# Redesigning an antibody Fv against a Nevevirus VRR-NUC protein

The target is a VRR-NUC domain-containing protein from Nevevirus: MNEAKFQNTVLKPRIKDTFPGCIVMKNDPNIIQGIPDLTVLYQDKYALLEVKKSRTAPHQPNQDYYIEEVQNMGGYARFVYPENIEEVLADMNLWFNK

The starting Fv, with its heavy chain (HC) and light chain (LC) each numbered sequentially: VH: QVQLTESGPGLVAPSQSLSITCTVSGFSPTYDFDHWVRQPPGKGLEWLVVISEFGFTAYNSALKSRLSISKDNSKSQVFLKMNSLQTDDTAMYYCARDVTLAYWGQGTTLTVSS VL: DIELTQSPATLSVTPGDSVSLSCRASQSVSGQVHWYQQKSHESPRLLIKYIPERESGIPSRFSGSGSGTDFTLSINSVETEDFGMYFCQQYSKRGLTFGGGTKLEIK

This is the structural model for those sequences.
């Protein structure tokens, strides 16, 4: 399954089902190169997700940078792919209810 | 081959506190979600608390005021503290790992008795 | 909190019988129901995760089904090693709960 198909047909529906009433925004890489693909707004918090088609899919250098920077700010940012989607959603649930 | 081992005091007097430790060894290919679950003799399983790989926690709402969880990643240890113990806290206490609780320790028995 | 009600409390069967164990949630869950087996004096063992996925090493006679509030563990042709306790568990909304358990015993 390619990355766009995973994002649109699996990940986004699962996010909306898991966090009813959330807002999912697609971030524009042309404005901030390497920004994670999705921002999820839910309750009083946010989560940033970089979508990959698989666990072994290569990372672009600045993707690791932004994931780490958001984490250092005390926010939530993770890579997500088909193999870890359930773990990421469970972790986001803990984050949003912190 | 993740292995989990619980260690605790065995016998504690009422009104005292429980401190038990889960030691984790081996490589885990999954996120480090660590749970505490207890089972009173002859009864079912009761989830107590989880701590995520990144330190986020959730607690059983009925017990939240008496529970705390913490971990020491450098020692691969997860800690449960439970205050104000009563006799009905007598149970087998398990640690478990994974979002689906795929890995369980053997458990440690806590008896709360005068 | 979401309550999980398992029924029946006890099933007495002969090896070779096929059985279904029921788990009902007090409100809809989004497919985050798991099933565990616990034999006497043992730790629980994960059987089914994210219905209908079997955990690695679990025999194909075990299957999970259901959605919304009603979930079922089916054991096709029960074997002698299958006797013990069975628990369902949910982790899809604001916490984690186990059902009260179903004891599968020899008739």
């Amino acid at each position: 399954m390619n990355e766009a198909k995973f994002q649109n047909t699996v990940l986004k529906p699962r996010i909306k089902d898991t966090f009813p009433g959330c807002i999912v925004m697609k971030n524009d890489p042309n404005i901030i190169q390497g920004i994670p693909d999705l921002t999820v707004l839910y309750q009083d918090k946010y989560a940033l997700l970089e979508v990959k088609k698989s666990r072994t899919a290569p990372h672009q250098p600045n993707q690791d940078y932004y994931i780490e920077e958001v984490q250092n700010m005390g926010g939530y940012a993770r890579f997500v792919y088909p193999e870890n989607i359930e773990e990421v959603l469970a972790d986001m649930n803990l984050w949003f209810n912190k | 081959q993740v292995q989990l081992t619980e260690s605790g005091p065995g016998l504690v007097a009422p009104s005292q506190s429980l401190s038990i430790t889960c030691t984790v060894s081996g490589f885990s290919p999954t996120y480090d979600f660590d749970h505490w679950v207890r089972q009173p003799p002859g009864k079912g399983l009761e989830w107590l608390v989880v701590i995520s790989e990144f330190g986020f926690t959730a607690y059983n709402s009925a017990l939240k005021s008496r529970l705390s969880i913490s971990k020491d990643n450098s020692k691969s240890q997860v800690f449960l503290k439970m205050n104000s113990l009563q006799t009905d806290d007598t149970a087998m206490y398990y640690c478990a790992r994974d979002v689906t609780l795929a890995y369980w320790g053997q458990g440690t028995t806590l008896t709360v008795s005068s | 909190d979401i309550e999980l009600t398992q029924s029946p409390a006890t099933l007495s069967v002969t090896p070779g019988d096929s059985v279904s164990l029921s788990c009902r949630a007090s409100q809809s869950v989004s497919g985050q129901v798991h099933w565990y087996q616990q034999k006497s004096h043992e730790s629980p063992r994960l059987l089914i995760k994210y219905i209908p996925e079997r955990e690695s090493g679990i025999p194909s006679r075990f299957s999970g089904s259901g959605s919304g509030t009603d979930f079922t563990l089916s054991i096709n042709s029960v074997e002698t090693e299958d006797f013990g306790m069975y628990f369902c568990q949910q982790y899809s909304k604001r916490g984690l709960t186990f059902g009260g358990g179903t004891k599968l015993e020899i008739k």

Every structure and outcome here is predicted by computation, and nothing has been measured in a lab.

## Mutant 1

Does pairing HC Tyr31His with LC Tyr91Lys strengthen or weaken the predicted complex?

Result: It weakens it, so the starting design remains the current lead.

HC Tyr31 hydrogen-bonds to target Asn84 and lies against Glu87 and Val88, while LC Tyr91 covers target Ala90. The mutant cannot be placed reliably, so its contacts are unknown. Losing two broad rings may remove too much contact surface.

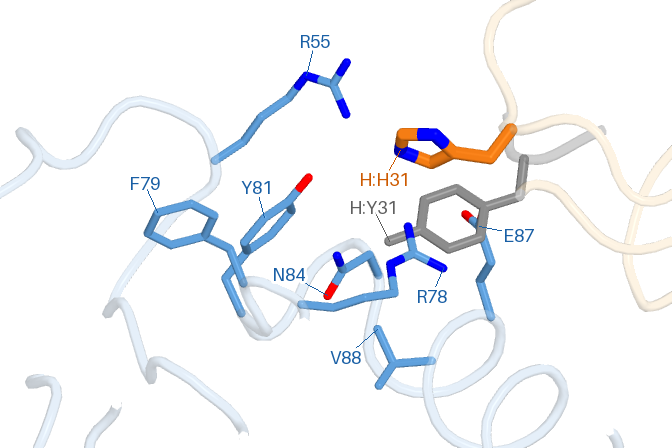
HC Tyr31His near target Asn84, Glu87 and Val88, with the old side chain gray, the new one orange and target residues blue. The close-ups each come from a single predicted structure, whose polar contacts are dashed; the description keeps to bonds found in a majority of the models.

## Mutant 2

How would you rate HC Ala58Pro plus HC Asp98Tyr as a change to predicted binding?

Result: Harmful, most likely, and neither swap is kept.

In the lead, HC Ala58 grazes target Leu94, and HC Asp98 sits near another negative charge, target Glu87. Removing that repulsion sounds attractive, but no dependable binding arrangement emerges. Proline's rigid backbone or tyrosine's bulk could outweigh any relief.

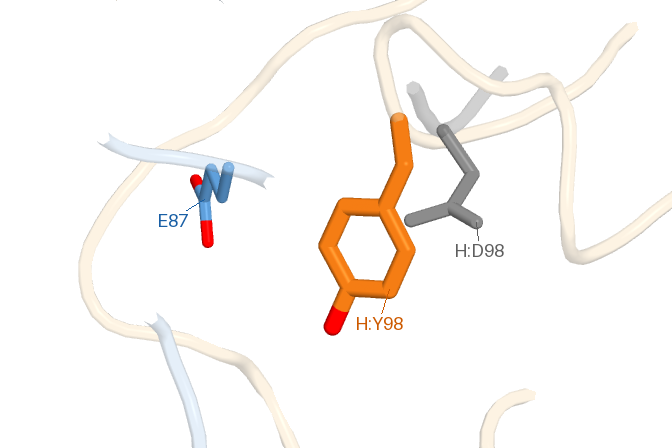
HC Asp98Tyr beside target Glu87.

## Mutant 3

Is predicted binding preserved with HC Pro29His and HC Phe56Leu?

Result: Preserved and greatly improved. This mutant becomes the current lead.

HC Pro29 only brushes target Arg55, whereas His29 makes a backbone hydrogen bond with it. HC Leu56 keeps the phenylalanine's contacts with target Tyr76, Leu94 and Trp95, though not Lys98. Leucine may fit this hydrophobic patch more comfortably, and removing proline may free the first HC loop, but the two effects cannot be separated.

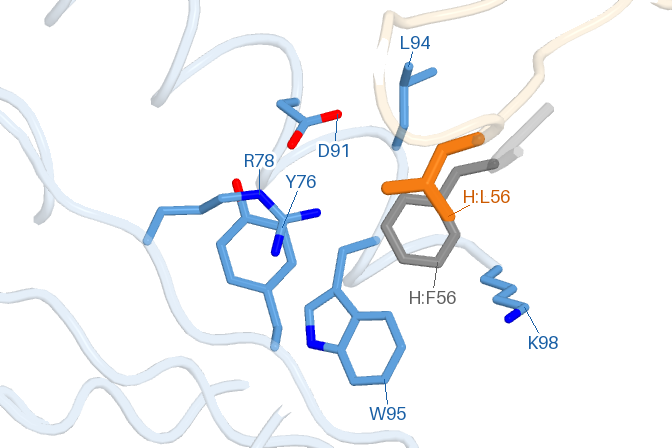
HC Phe56Leu among target Tyr76, Leu94, Trp95 and Lys98.

## Mutant 4

True or false: relative to the current lead, HC Phe33Lys with LC Tyr91Asn is expected to favor binding?

Result: False; the pair is expected to disfavor it strongly and is dropped.

HC Phe33 rests on target Glu87, Ala90 and Asp91, and LC Tyr91 also meets Ala90. The mutant has no trustworthy placement. Although lysine might complement the nearby acids, this stretch of helix probably prefers cover by rings to polar groups that must shed water.

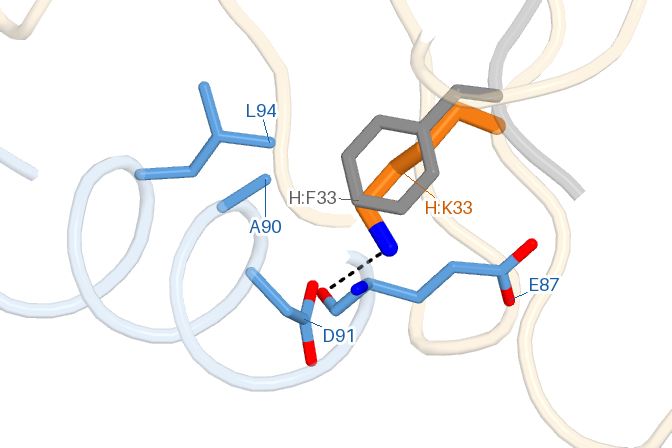
HC Phe33Lys facing target Glu87, Ala90, Asp91 and Leu94.

## Mutant 5

Do HC Leu56Tyr and LC Ser30Asn strengthen or weaken the modelled complex?

Result: They weaken it considerably, and the lead stands.

HC Tyr56 retains leucine's contacts with target Tyr76, Leu94 and Trp95 and adds Asn-independent reach to Asp91 and Lys98. LC Asn30, like the serine, only skims target Asp17. Touching more residues need not mean fitting better: a large ring may crowd the patch, consistent with the earlier gain when HC Phe56 was replaced.

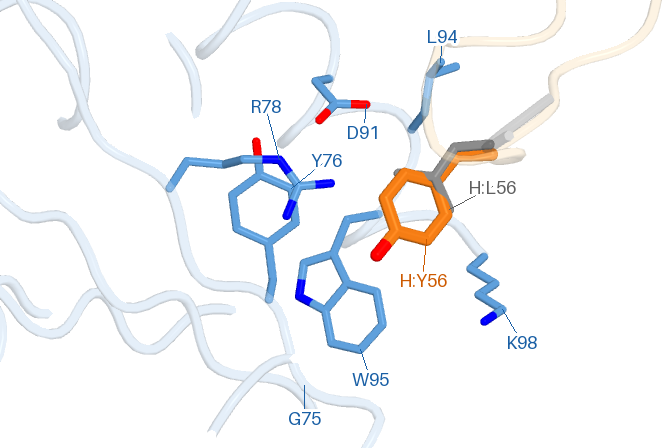
HC Leu56Tyr with target Tyr76, Asp91, Leu94, Trp95 and Lys98.

## Mutant 6

How does HC Phe33Leu with HC Phe54His rate for predicted binding?

Result: Very harmful, most likely. Both phenylalanines stay.

HC Leu33 gives up the ring's packing on target Glu87, Ala90 and Asp91, and just grazes Ala90 and Leu94. HC His54 still lies against target Arg78 and adds a hydrogen bond to it. Despite some new packing elsewhere, target Glu87 loses HC Thr30 and gains a like-charged neighbor, HC Asp32. Poorer cover of the helix is a plausible cause.

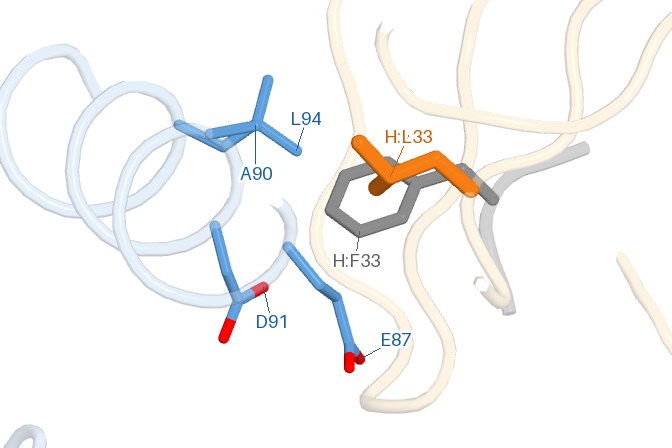
HC Phe33Leu opposite target Glu87, Ala90, Asp91 and Leu94.

## Mutant 7

Is computed binding preserved in the mutant carrying LC Tyr50Gly and LC Ser92Tyr?

Result: Yes, essentially preserved, though the swaps are not carried forward.

Glycine removes LC Tyr50's contact with target Glu86, and LC position 92 stays at the fringe of target Asn93. LC Tyr91 loses its packing on target Ala90, while LC Arg94 gains a hydrogen bond to the backbone of target Asn97. These changes may offset each other, or the lost contacts may matter little.

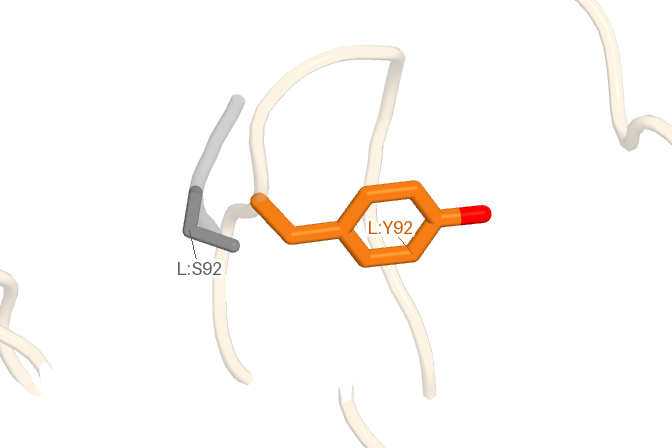
LC Ser92Tyr, with no target residue near enough to draw.

## Mutant 8

True or false: HC Ser52Ile plus HC Asp98Asn is predicted to improve binding over the current lead?

Result: False; predicted binding falls sharply, and the pair is discarded.

HC Ser52 hydrogen-bonds to target Asp91, which the bulkier, nonpolar isoleucine side chain cannot do. Asparagine removes HC Asp98's charge near target Glu87 with little change in size. That makes the serine swap the likelier culprit, but the modelled complex is too uncertain to confirm it.

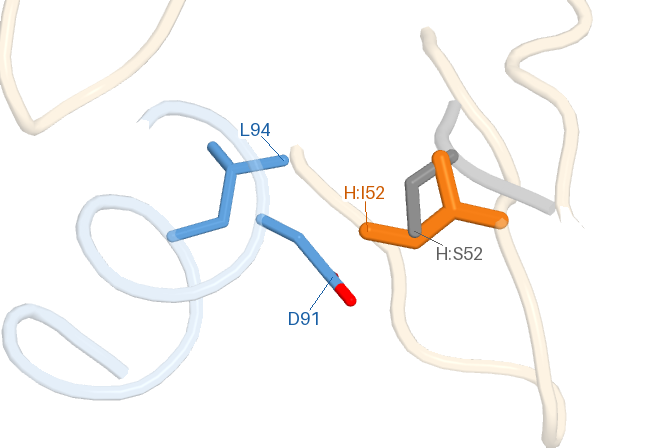
HC Ser52Ile next to target Asp91 and Leu94.

## Mutant 9

Does combining HC Leu56Gln and LC Ser30Lys strengthen or weaken the predicted complex?

Result: It weakens it greatly, leaving the lead unchanged.

HC Gln56 keeps target Leu94 and Trp95 and hydrogen-bonds to Lys98, but loses Tyr76. LC Lys30 turns a faint contact with target Asp17 into a salt bridge. Meanwhile, HC His29 loses its bond to target Arg55, and HC Thr30 its packing on target Glu87. The new polar links, which compete with water, apparently cannot repay these losses.

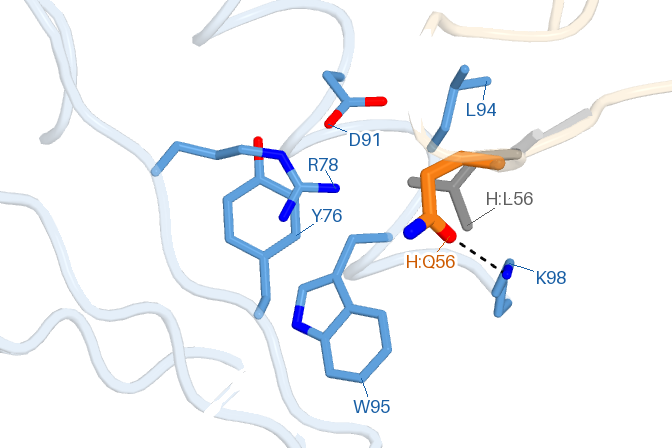
HC Leu56Gln near target Tyr76, Leu94, Trp95 and Lys98.

## Mutant 10

How would you rate the expected effect of HC Tyr31Arg and HC Leu56Glu on binding?

Result: Harmful, most likely, so neither is adopted.

HC Tyr31 nestles against target Arg78, Glu87 and Val88, whereas Arg31 finds no lasting partner. HC Glu56 forms salt bridges with target Arg78 and Lys98 and meets Asp91, Leu94 and Trp95, but leaves Tyr76. The HC His29 and Thr30 contacts disappear again. Loosening the first HC loop may cost more than charge pairing returns.

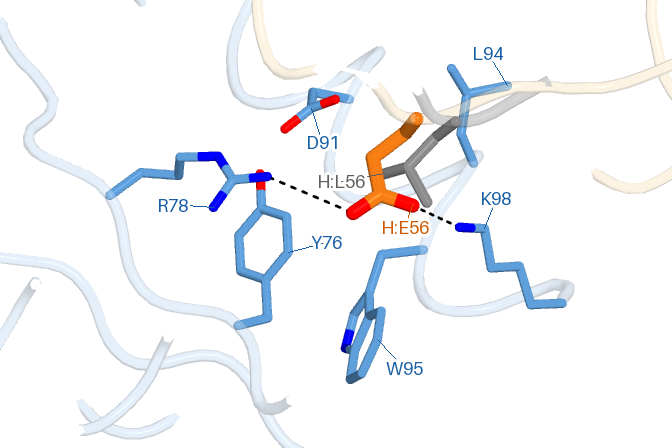
HC Leu56Glu with target Tyr76, Arg78, Leu94, Trp95 and Lys98.

## Mutant 11

Is modelled binding preserved after HC Phe54Tyr and HC Thr57Ile?

Result: No, it is reduced, and the current lead holds.

HC Tyr54 keeps target Arg78 and extends to Gln71 and Tyr76, while HC Ile57 loses threonine's light touch on target Leu94. HC His29's bond to target Arg55 and HC Thr30's packing on target Glu87 also go. Accommodating the added hydroxyl may shift the binder at the neighboring loop's expense.

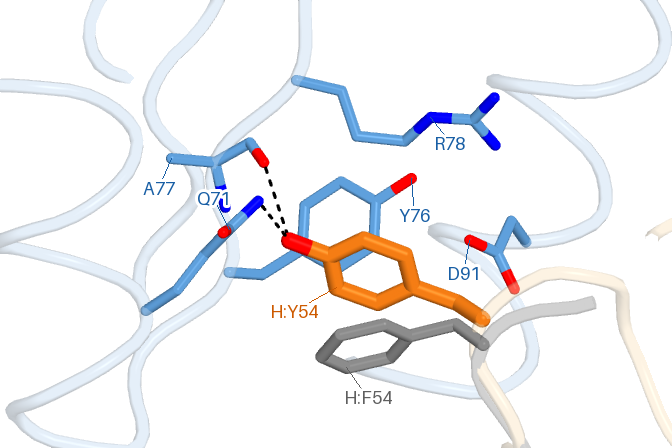
HC Phe54Tyr beside target Gln71, Tyr76 and Arg78.

## Mutant 12

True or false: HC Phe54Glu with HC Leu56Ile is computed to favor binding relative to the current lead?

Result: False; computed binding is far poorer, and both swaps are dropped.

In the lead, HC Phe54 leans on target Arg78 and HC Leu56 on target Tyr76, Leu94 and Trp95. The mutant settles into no convincing position, so contacts cannot explain the loss. Glutamate sacrifices a flat ring, and isoleucine branches closer to the backbone; either could disturb the fit.

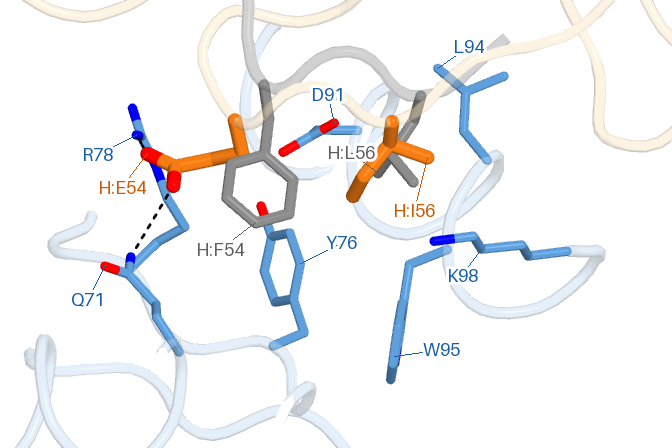
HC Phe54Glu and HC Leu56Ile near target Tyr76, Arg78, Leu94 and Trp95.

## Mutant 13

Do HC Asp98Glu and LC Gly31Ser strengthen or weaken the computed complex?

Result: They strengthen it, and both join the current lead.

HC Asp98 lies close to target Glu87, whereas Glu98 has no persistent target contact. Its longer side chain may let the negative charge point away. LC position 31 makes no stable contact before or after, so eased repulsion is a reasonable reading, though serine could help indirectly.

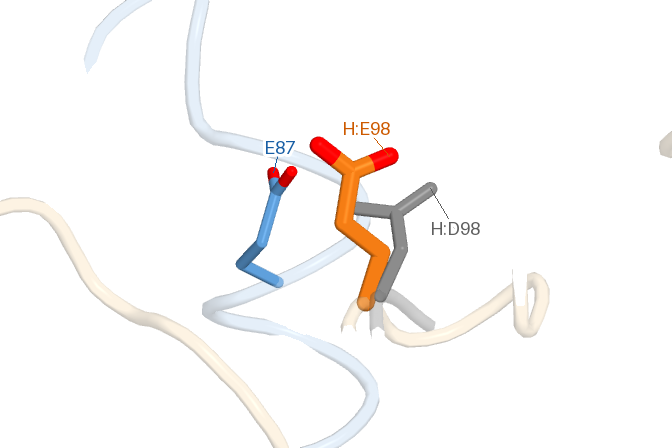
HC Asp98Glu and target Glu87.

## Mutant 14

How do HC Ala58Gly and LC Gln32Leu rate as changes to predicted binding?

Result: Neutral, most likely. The lead stays as it is.

Before and after, HC position 58 only grazes target Leu94, and LC position 32 only skims target Arg14 and Glu86. Packing on target Leu94 passes from HC Phe33 to HC Val50. Both swapped positions seem peripheral enough to tolerate these particular changes.

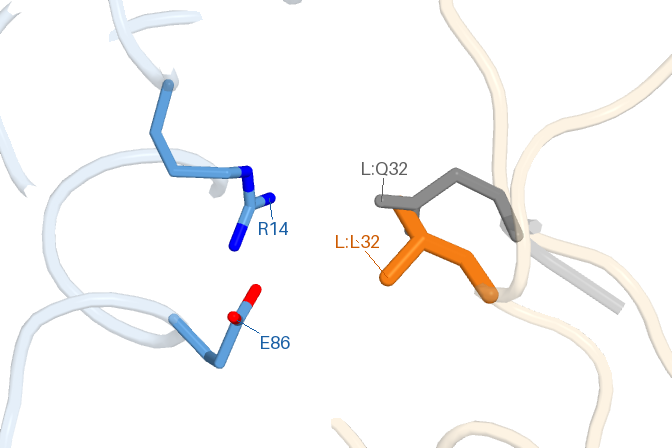
LC Gln32Leu near target Arg14 and Glu86.

## Mutant 15

Is predicted binding preserved with HC Phe54Asp and LC Lys93Leu?

Result: No, it is reduced, and the swaps are set aside.

HC Asp54 trades ring packing on target Arg78 for a salt bridge, but also approaches the negative target Asp91. LC Leu93 settles against target Phe19 and Asn93, where lysine only brushed Asn93 and Asn97. HC Tyr31 gains target Asp91 but loses Val88 and its bond to the Phe79 backbone, and HC Leu56 loses target Tyr76. Repulsion and disturbed packing probably outweigh the gains.

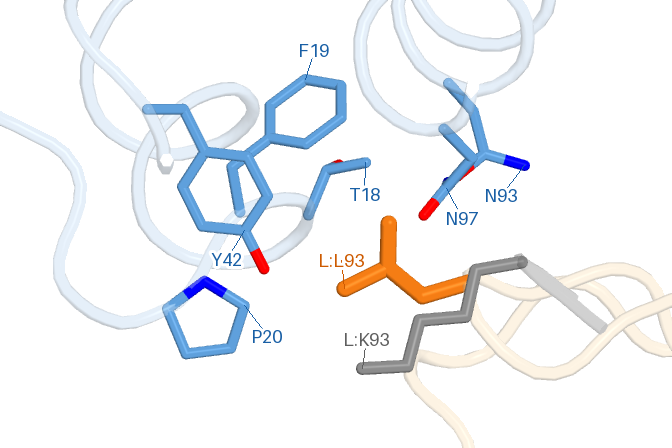
LC Lys93Leu among target Phe19, Asn93 and Asn97.

## Mutant 16

True or false: relative to the current lead, HC Glu98Gly with HC Val99Ala is predicted to favor binding?

Result: True. This mutant becomes the current lead.

HC Gly98 lightly touches target Glu87, where the glutamate had no regular contact. HC Val99 lay on target Glu87 and Ala90; Ala99 lies on Glu86 and Glu87 and makes a backbone hydrogen bond to Glu87. HC Thr30 gains a bond to target Glu87 and contact with Asn84, and HC Val50 meets target Leu94, while HC Tyr31 and Phe33 release Glu87. Smaller, uncharged residues may give this acid room to find hydrogen-bond partners.

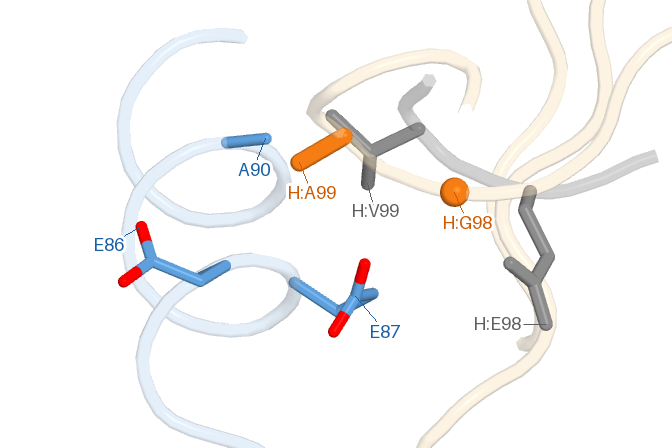
HC Glu98Gly and HC Val99Ala with target Glu86, Glu87 and Ala90.

## What this target wants

The best design is mutant 16, predicted to bind far better than the start. It carries HC Pro29His, Phe56Leu, Asp98Gly and Val99Ala, plus LC Gly31Ser.

Its sequence: VH: QVQLTESGPGLVAPSQSLSITCTVSGFSHTYDFDHWVRQPPGKGLEWLVVISEFGLTAYNSALKSRLSISKDNSKSQVFLKMNSLQTDDTAMYYCARGATLAYWGQGTTLTVSS VL: DIELTQSPATLSVTPGDSVSLSCRASQSVSSQVHWYQQKSHESPRLLIKYIPERESGIPSRFSGSGSGTDFTLSINSVETEDFGMYFCQQYSKRGLTFGGGTKLEIK

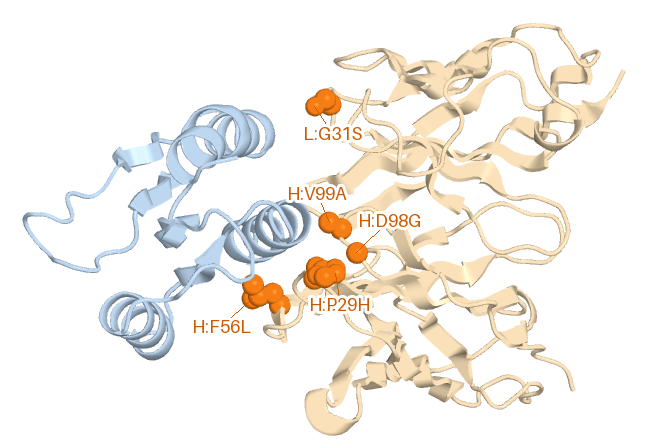
The whole final complex, with the target pale blue, the binder pale orange and side chains that differ from the start as orange spheres.

The predictions favor aromatic cover of the target helix that runs from Glu86 to Asn97, and of the strand beside it. HC Phe33 lies on target Ala90, Asp91 and Leu94, HC Tyr31 meets target Val88 and the Phe79 backbone, and HC Phe54 rests on target Arg78. Leucine is favored at HC 56, against target Tyr76, Leu94 and Trp95, and a small hydrogen-bond donor at HC 52, facing target Asp91.

Near target Glu87, they favor small, uncharged residues at HC 98 and 99, with hydrogen bonds from HC Thr30 and the Ala99 backbone. In the final model, LC Ser30, Ser31 and Gln32 bond to target Asp17 or Thr18, and LC Tyr91 covers target Ala90 and Asn93. LC Tyr50 and Gln32 appear more replaceable than the HC rings.

The predictions argue against replacing those rings or LC Tyr91, putting aromatic or polar residues at HC 56, and trading packing for salt bridges. Because every swap is tested with a partner, these preferences remain inferences about individual positions.